The surface covered by the binder consisted of one face of a helix, the strand beside it, a loop leading into that helix and the start of a more distant helix. It belonged to a ribosomal protein L7Ae/L30e/S12e/Gadd45 domain-containing protein from Eubacteriales.

Target sequence: MNDKLLGLLGLALRGSNLAIGEAPVEEACNTRCARLVLYAQDAAENSVSRAGRMAQWGGVEMVGLPCTKQELGYALGRNSCAVLALTDGGLAAAVASRLAQTQPELEPLAQRLAQGASKGGKATKTVGRRRTPRNV

Starting design, a 68-residue minibinder: QSVSARLKKGDKYFLILFFAKKGKYKVFVFFREKNSEIKEISIPAKSKEEGRKLFKKVISQIEKFLAQ

The two are predicted to dock like this:
């Protein structure tokens, strides 16, 4: 299972760097505190759509987790959890890097998050050749 | 395997998301221009394989649009 991934989310929770559920995620996006939006692999389509709008407004990306709502809820002390946001750049980079180990197309995202806020740059590398290849 | 991509040029911002849940596959596209209301479309796919191809195609189409 995804023990290391869930461990990072637990660390984020303990550090108050994790928004859990739609309302806190929306708030984090509206205040531009969100750094990465996450959703459960079995999240309802409407939940993902609403989270996508939040992420788009917040200027951040979103990724699906290889975890169910129930697995996430259990790890975070809840019955269930469909949508989350990381509000710390370092933790967002760590989570993205972990995901990239099984989804190489996420490596550019992980690198961007690790670099932190890049001012005024139009030369981001997310538009490019490393979108969804399995090679890294 | 859930993937997303973010594409931007000037004041145009796209977030593209491949949504894959047992038996249901879609590509979402979220678009806004500067601070405008977010526009959303979704394009269904019949299989995971078809959905991944659609995701790449949509990205290519948006890249071409943004290069104009």
């Amino acid at each position: 299972m995804n023990d290391k991934l869930l461990g990072l989310l637990g660390l984020a929770l303990r550090g108050s760097n994790l928004a859990i559920g739609e309302a806190p995620v929306e708030e984090a996006c509206n205040t531009r505190c969100a750094r990465l939006v996450l959703y459960a692999q079995d999240a309802a389509e409407n939940s993902v759509s609403r989270a996508g709008r939040m992420a788009q407004w917040g200027g951040v990306e979103m990724v699906g987790l290889p975890c169910t709502k129930q697995e996430l809820g259990y790890a975070l002390g809840r019955n269930s959890c469909a949508v989350l946001a990381l509000t710390d750049g370092g933790l967002a980079a760590a989570v993205a890097s972990r995901l990239a180990q099984t989804q190489p197309e996420l490596e550019p995202l992980a690198q961007r998050l690790a670099q932190g806020a890049s001012k005024g740059g139009k030369a981001t590398k997310t538009v490019g050749r490393r979108r969804t290849p399995r090679n890294v | 395997q859930s993937v997303s991509a973010r594409l931007k040029k000037g004041d145009k911002y796209f977030l593209i998301l491949f949504f894959a849940k047992k038996g249901k596959y879609k590509v979402f596209v979220f678009f806004r221009e500067k601070n405008s209301e977010i526009k959303e479309i979704s394009i269904p796919a019949k299989s995971k394989e078809e959905g991944r191809k659609l995701f790449k195609k949509v990205i290519s189409q948006i890249e071409k649009f943004l290069a104009q």

All structures and outcomes here were predicted by a structural model, and none was verified by measurement.

The binder met this surface with its sheet. Its first strand ran along target G59 to M62, while binder L15, F30, R32 and I38 covered the target helix between S49 and W57. Binder F19, K24, K26 and F28 gathered around target E45, and binder K21 reached target D42 in the loop. Each candidate was made from the best design so far, called the template.

Following F30H and F55K, the target was predicted to be bound far worse than by the starting template. F30, on the binder's third strand, had lain against target S49, G52, R53 and Q56, whereas F55, in the binder's helix, had no lasting contact. The candidate could not be placed reliably. Losing a broad nonpolar ring at position 30 was a plausible cause, though F55K might also have disturbed the fold. Neither was kept.

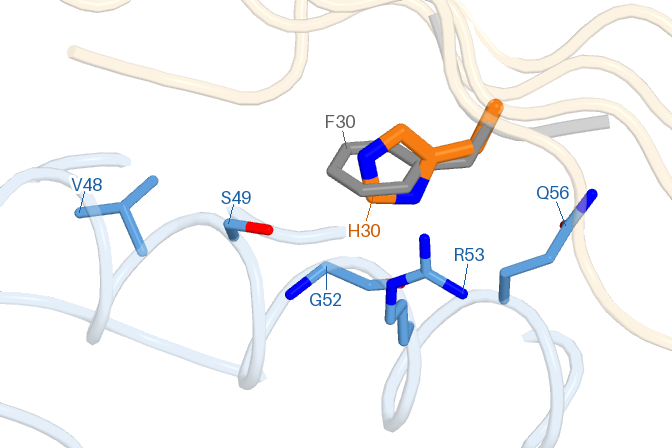
F30H laid onto the earlier pose near target S49, G52, R53 and Q56, with the old side chain gray, the new one orange and target residues blue. The close-ups each come from a single predicted structure, whose polar contacts are dashed; some don't hold up in repeat predictions, and the text doesn't count them.

Engineered into the template, Q1N and A5R tightened predicted binding. At the binder's terminus, Q1 had only grazed target Q103, and N1 formed a backbone hydrogen bond to it. On the first strand, A5 had brushed target E61, while R5 sat near the like charge of target R112. The hydrogen bond was the more obvious gain, but the two effects could not be separated. Both mutations entered the template.

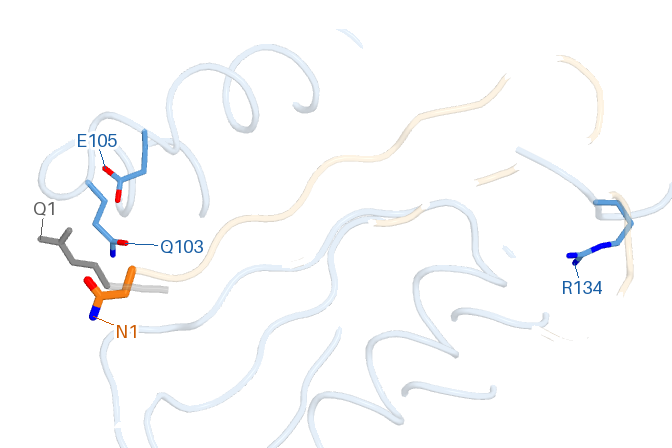
Q1N with target Q103, E105 and R134.

F19I with F30M seemed to diminish modelled affinity, and the binder adopted a different pose. Second-strand F19 had rested on target E45 and V48, but I19 met target R53, and M30 moved to target R53, M54 and W57. The two rings may have helped hold the sheet in register along the helix. The template stood.

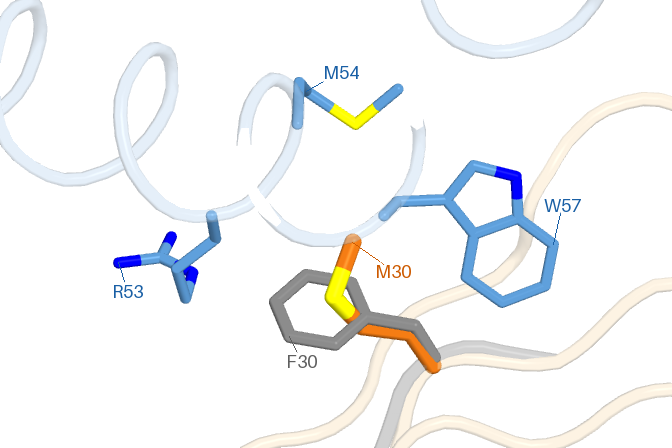
F30M with target R53, M54 and W57, the old binder laid onto the new pose.

Our model suggested that L15Q with K34Y greatly hindered recognition of the target. L15, on the second strand, had fitted against target G52, A55 and Q56. Q15 lost G52, though it hydrogen-bonded to the backbone of target Q56 and V60. Binder loop position 34 stayed clear of the target with either residue. The new bonds may not have repaid the cost of confining a longer side chain, and the pair was dropped.

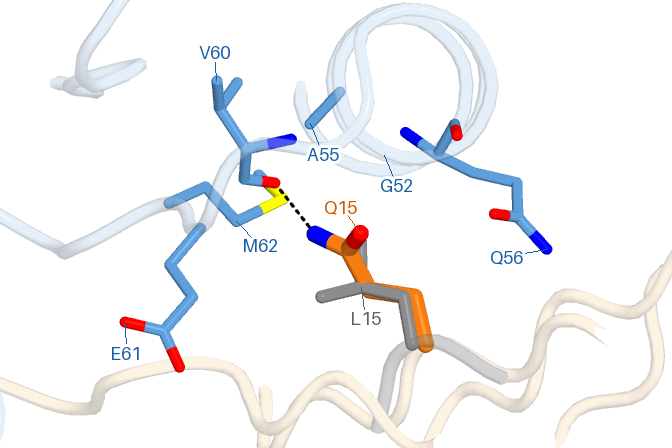
L15Q with target G52, A55, Q56 and V60.

With V3M and R6E, predicted affinity fell sharply, and no dependable pose emerged. Both lay on the first strand, where V3 had touched target L106, and R6 had stretched along target G59, V60 and E61, bonding to the G59 backbone. A glutamate there could have been repelled by target E61, although the longer methionine might have shared the blame. Both were discarded.

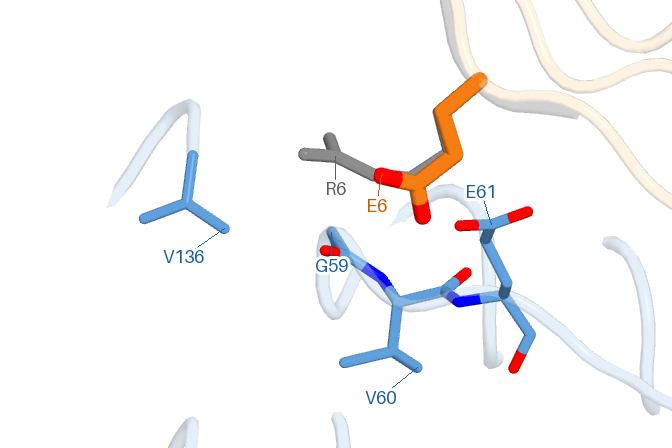
R6E laid onto the earlier pose beside target G59, V60 and E61.

Following R5Q and F28Y, the target was expected to be bound far worse than by the template, which was retained. Q5 escaped target R112 but made only glancing contacts. On the third strand, F28 had covered target E45 and S49, whereas Y28 hydrogen-bonded to E45 and left S49. Binder F19, K21 and I38 also lost interactions, suggesting that the new bond came with poorer seating overall.

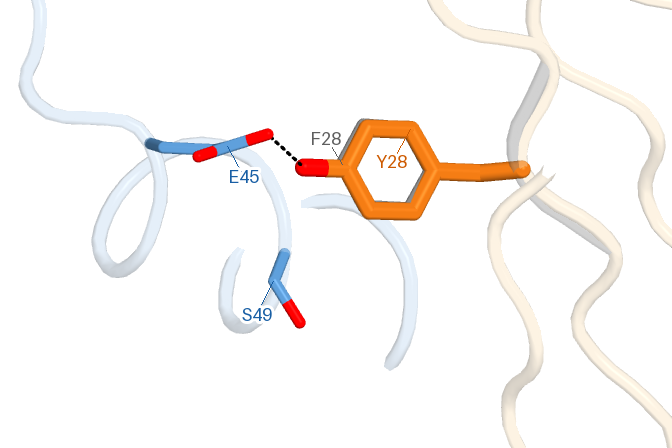
F28Y with target E45 and S49, the old binder laid onto the new pose.

Introduced together, N1Q and K8S roughly preserved computed binding. Restoring glutamine removed the backbone hydrogen bond to target Q103, first-strand position 8 remained off the interface, and binder R32 gained a bond to target Q56. The terminal hydrogen bond therefore looked dispensable in this setting. The template kept N1 and K8.

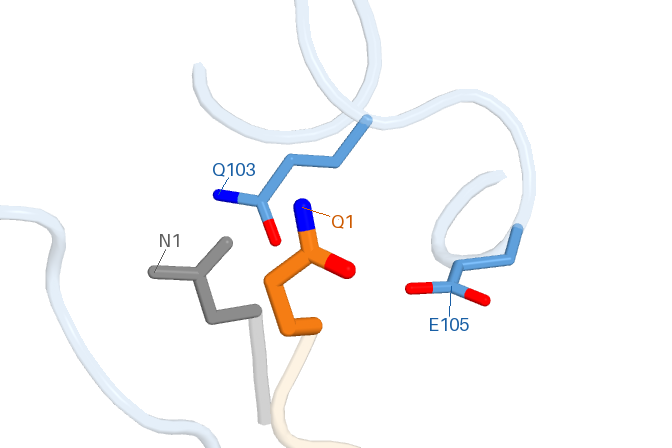
N1Q with target Q103 and E105.

R5H with L15F appeared to reduce predicted affinity. H5 avoided target R112 and skimmed target E61, while F15 kept the leucine's partners and added target M62. The first strand gained contacts, but binder F30 lost its packing on target Q56, binder I38 its bond to target R53, and binder R52 its salt bridge to target E105. The larger ring may have propped the sheet away from the helix. Neither mutation was carried forward.

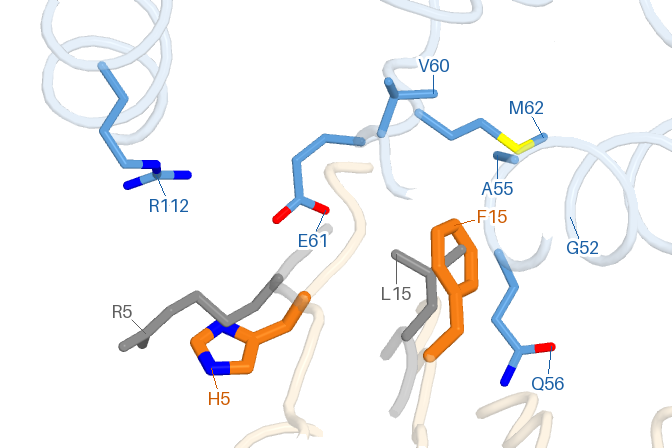
L15F and R5H with target G52, A55, Q56, E61, M62 and R112.

The model indicated that V3Y with S4H severely impaired recognition, leaving no trustworthy pose. V3 had contacted target L106, and S4 had hydrogen-bonded to target E61 and the backbone of target M62. The first strand ran close to the target here and probably lacked room for one or both rings. The template was unchanged.

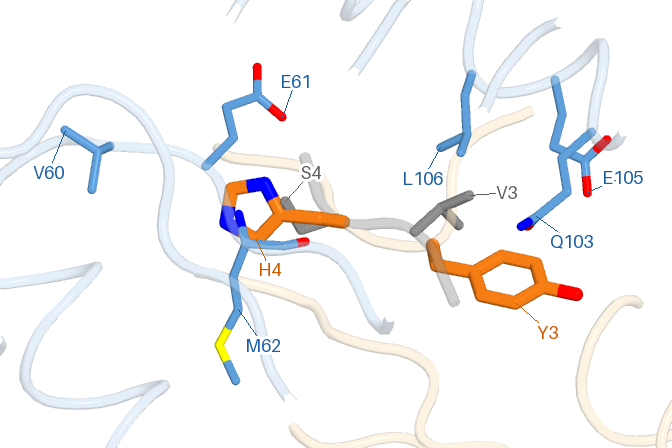
S4H and V3Y with target E61, M62, Q103, E105 and L106.

With K34S, predicted affinity stayed about where it was. Neither lysine nor serine at this binder loop position made a persistent contact, so removing the charge apparently mattered little. The template kept K34.

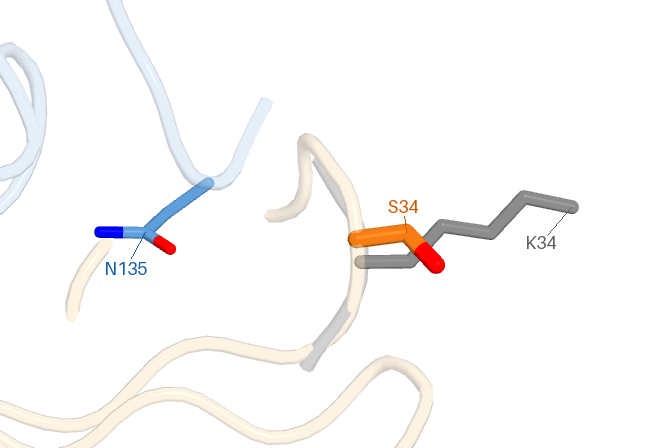
K34S with target N135.

After S4T and Y13L, modelled binding was far weaker than the template's, and both were rejected. T4 kept the serine's contacts with target M62 but lost its hydrogen bond to target E61. On the second strand, L13 retained the backbone bond to target Q56, while binder K21 lost its bond to the backbone of target A43. Threonine's extra methyl may have crowded a tight spot, but these modest changes did not fully explain so large a loss.

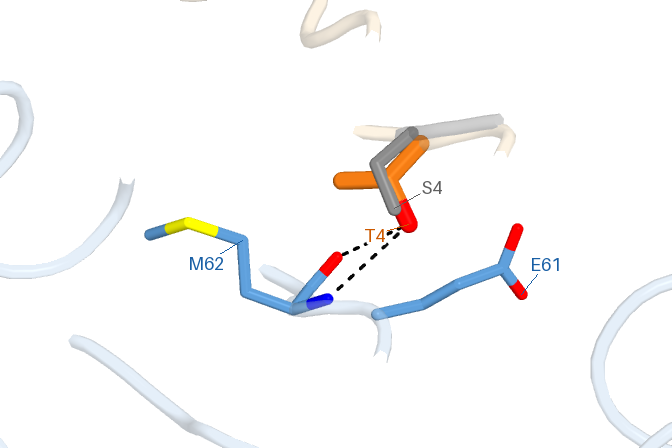
S4T with target E61 and M62.

Placed in the template alone, L15Y greatly loosened predicted binding and was not kept. Leucine had nestled against target G52, A55 and Q56, whereas tyrosine yielded no reliable pose. Together with the glutamine and phenylalanine candidates, this suggested that the site poorly accommodated side chains longer than leucine.

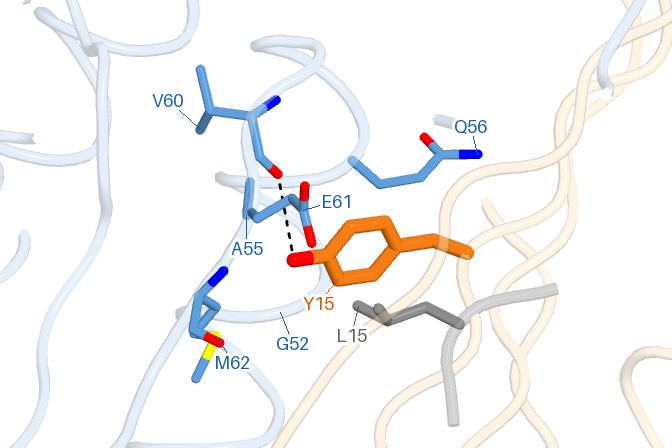
L15Y with target G52, A55, Q56 and M62.

Y13S seemed to enhance affinity in the model. Tyrosine had bonded to target Q56 only through its backbone, and serine kept that bond while adding one from its own hydroxyl. A short polar side chain apparently reached the glutamine well enough to outweigh two losses, the backbone bond from binder F30 to target Q56 and the salt bridge from binder R52 to target E105. This candidate became the template.

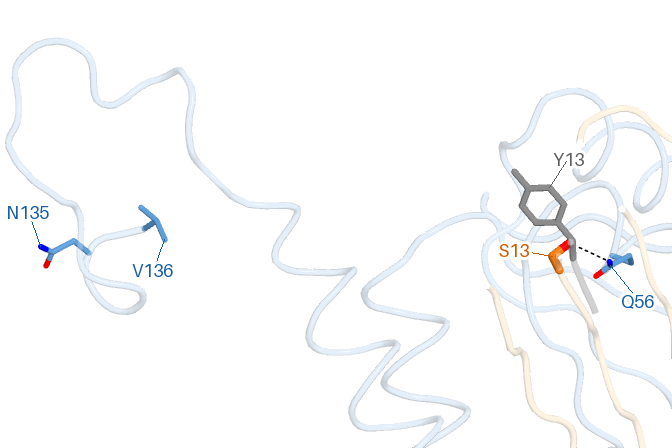
Y13S with target Q56, N135 and V136.

Our model suggested that K21Q with G23N had little effect on recognition. K21, on the second strand, had bonded to the backbone of target D42 and A43, and Q21 bonded to that of target Q41 and A43. Binder loop position 23 stayed out of contact, and the salt bridge from binder R52 returned. A neutral hydrogen-bond donor thus appeared adequate at position 21, but the template was left as it was.

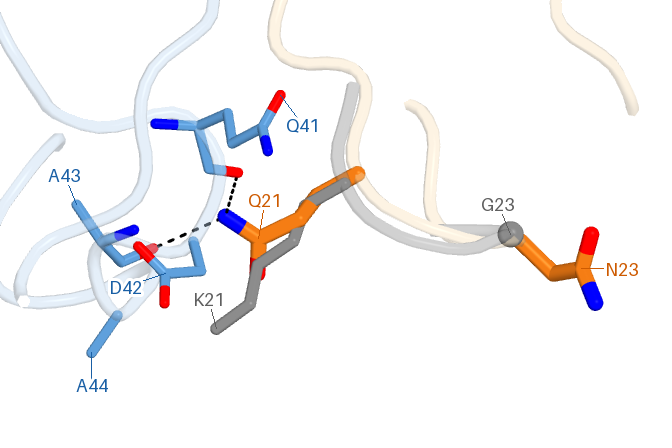
K21Q and G23N with target Q41, D42, A43 and A44.

With F14Y and K21E, computed affinity dropped steeply. Second-strand F14 had scarcely reached target Q56, and Y14 held no contact. E21 lost all of the lysine's hold on target D42 and A43, and binder R6 and F28 also gave up interactions. Glutamate was the likelier culprit, since its side chain could not donate hydrogen bonds and shared the charge of target D42. Both mutations were set aside.

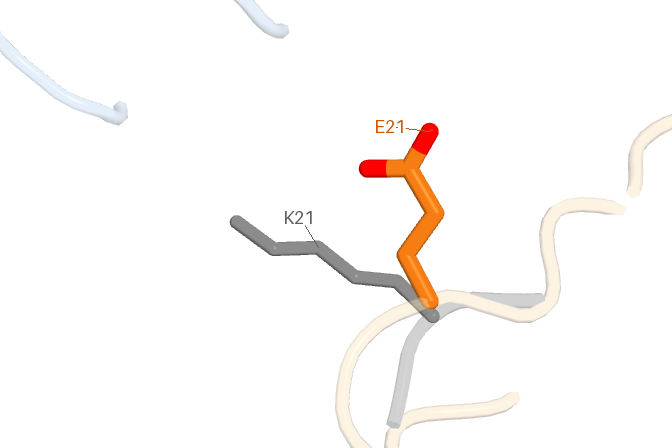
K21E, the old binder laid onto the new pose, with no target residue near enough to be drawn.

Following L15N and F30W, the target was predicted to be bound better than by the template. N15 exchanged leucine's packing for hydrogen bonds to target Q56 and the backbone of target V60. W30 kept target G52, R53 and Q56, left S49 and reached M62, while binder V3, R6 and L17 lost some packing. The mutations may have been complementary, with the indole supplying nonpolar cover that the compact amide gave up. Neither was tried alone, and both joined the template.

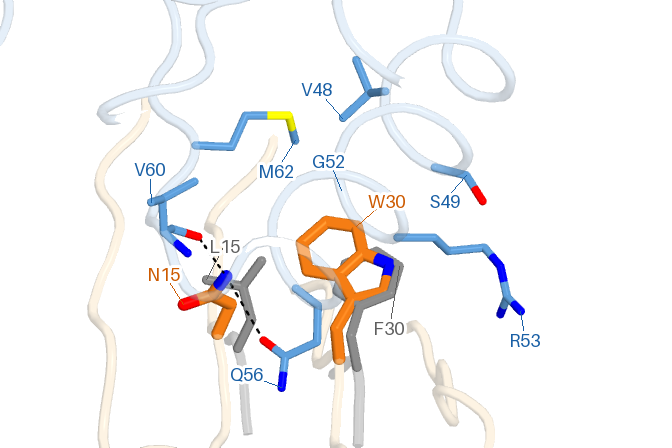
F30W and L15N with target G52, R53, Q56, V60 and M62.

Engineered into this template, R5Y left predicted binding about the same. R5 by then only brushed target E61, whereas Y5 lay against target P108. Binder S2, V3 and L17 gained packing, and binder R6 lost a backbone bond to target E61. The added contacts brought no evident benefit, and R5 stayed.

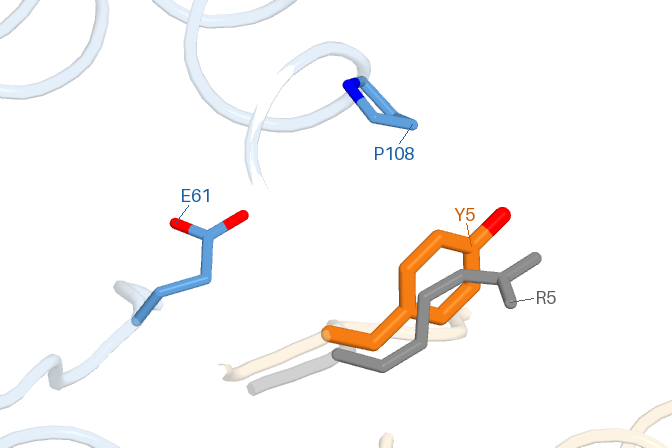
R5Y with target E61 and P108.

S2G with I38V appeared to raise modelled affinity. S2 had hydrogen-bonded to target Y39, while G2 paired backbone to backbone with target G64. In a binder loop, V38 kept isoleucine's packing on target R53, Q56 and W57 but lost the backbone bond to R53. Binder V3 settled onto target Q103 and L106, and binder L17 onto target M62. Glycine may have let the first strand lie closer, though its share was not isolated. Both were adopted.

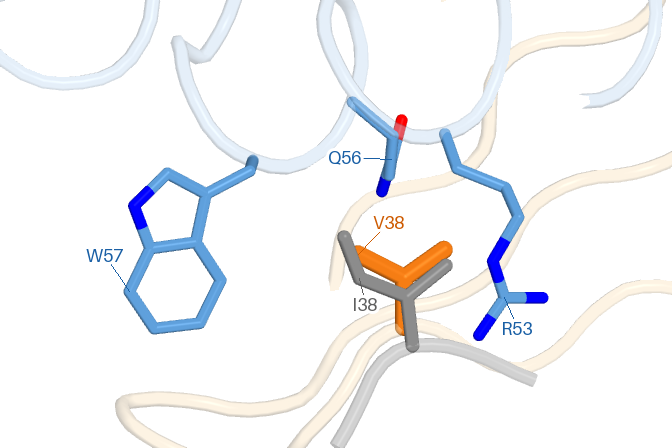
I38V with target R53, Q56 and W57.

The model suggested that R6Y with F31S hindered recognition. Y6 still lay on target G59 and E61 but lacked arginine's hydrogen bond to target Q56, which third-strand position 31 only grazed before and after. Binder V3 lost target Q103, and binder R52 and F55 lost target E105. Either the missing arginine or a fold loosened by removing F31 could have been responsible. Neither mutation was retained.

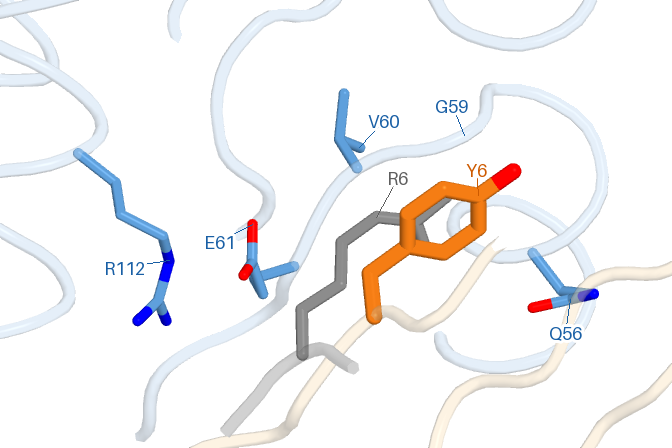
R6Y with target Q56, G59, V60 and E61.

The best design overall carried Q1N, S2G, A5R, Y13S, L15N, F30W and I38V. It was predicted to bind far better than the starting design, with a confidently modelled interface.

Final sequence: NGVSRRLKKGDKSFNILFFAKKGKYKVFVWFREKNSEVKEISIPAKSKEEGRKLFKKVISQIEKFLAQ

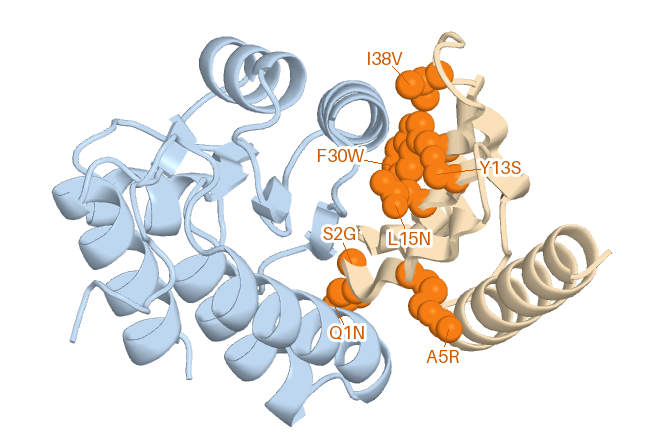
The whole final complex, with the target pale blue, the binder pale orange and side chains that differ from the start as orange spheres.

The predictions favored a binder that surrounded target Q56 with hydrogen bonds, here from R6, S13 and N15, and covered the adjacent helix with a large aromatic residue at position 30. Among the adopted mutations, only Y13S showed its benefit alone, and asparagine at 15 was supported only alongside W30. Along the target strand, they favored small residues at binder positions 2 to 4, with G2 and S4 bonding to the backbone of target G64 and M62. The acidic patch at target D42 and E45 suited a hydrogen-bond donor at binder position 21, either lysine or glutamine, near the rings of binder F19 and F28. Salt bridges from binder K24 and K26 to target E45, and from binder E40 to target R53, were present at both start and finish, but these residues were never varied.

The clearest thing to avoid was tyrosine at binder position 15. On the weaker evidence of paired mutations, the predictions also disfavored other long side chains there, added bulk at 3 and 4, acids at 6 and 21, replacement of F19 or F28, and histidine or methionine at 30. Binder positions 8, 23 and 34 lay off the interface and each accepted a small polar residue with little predicted effect.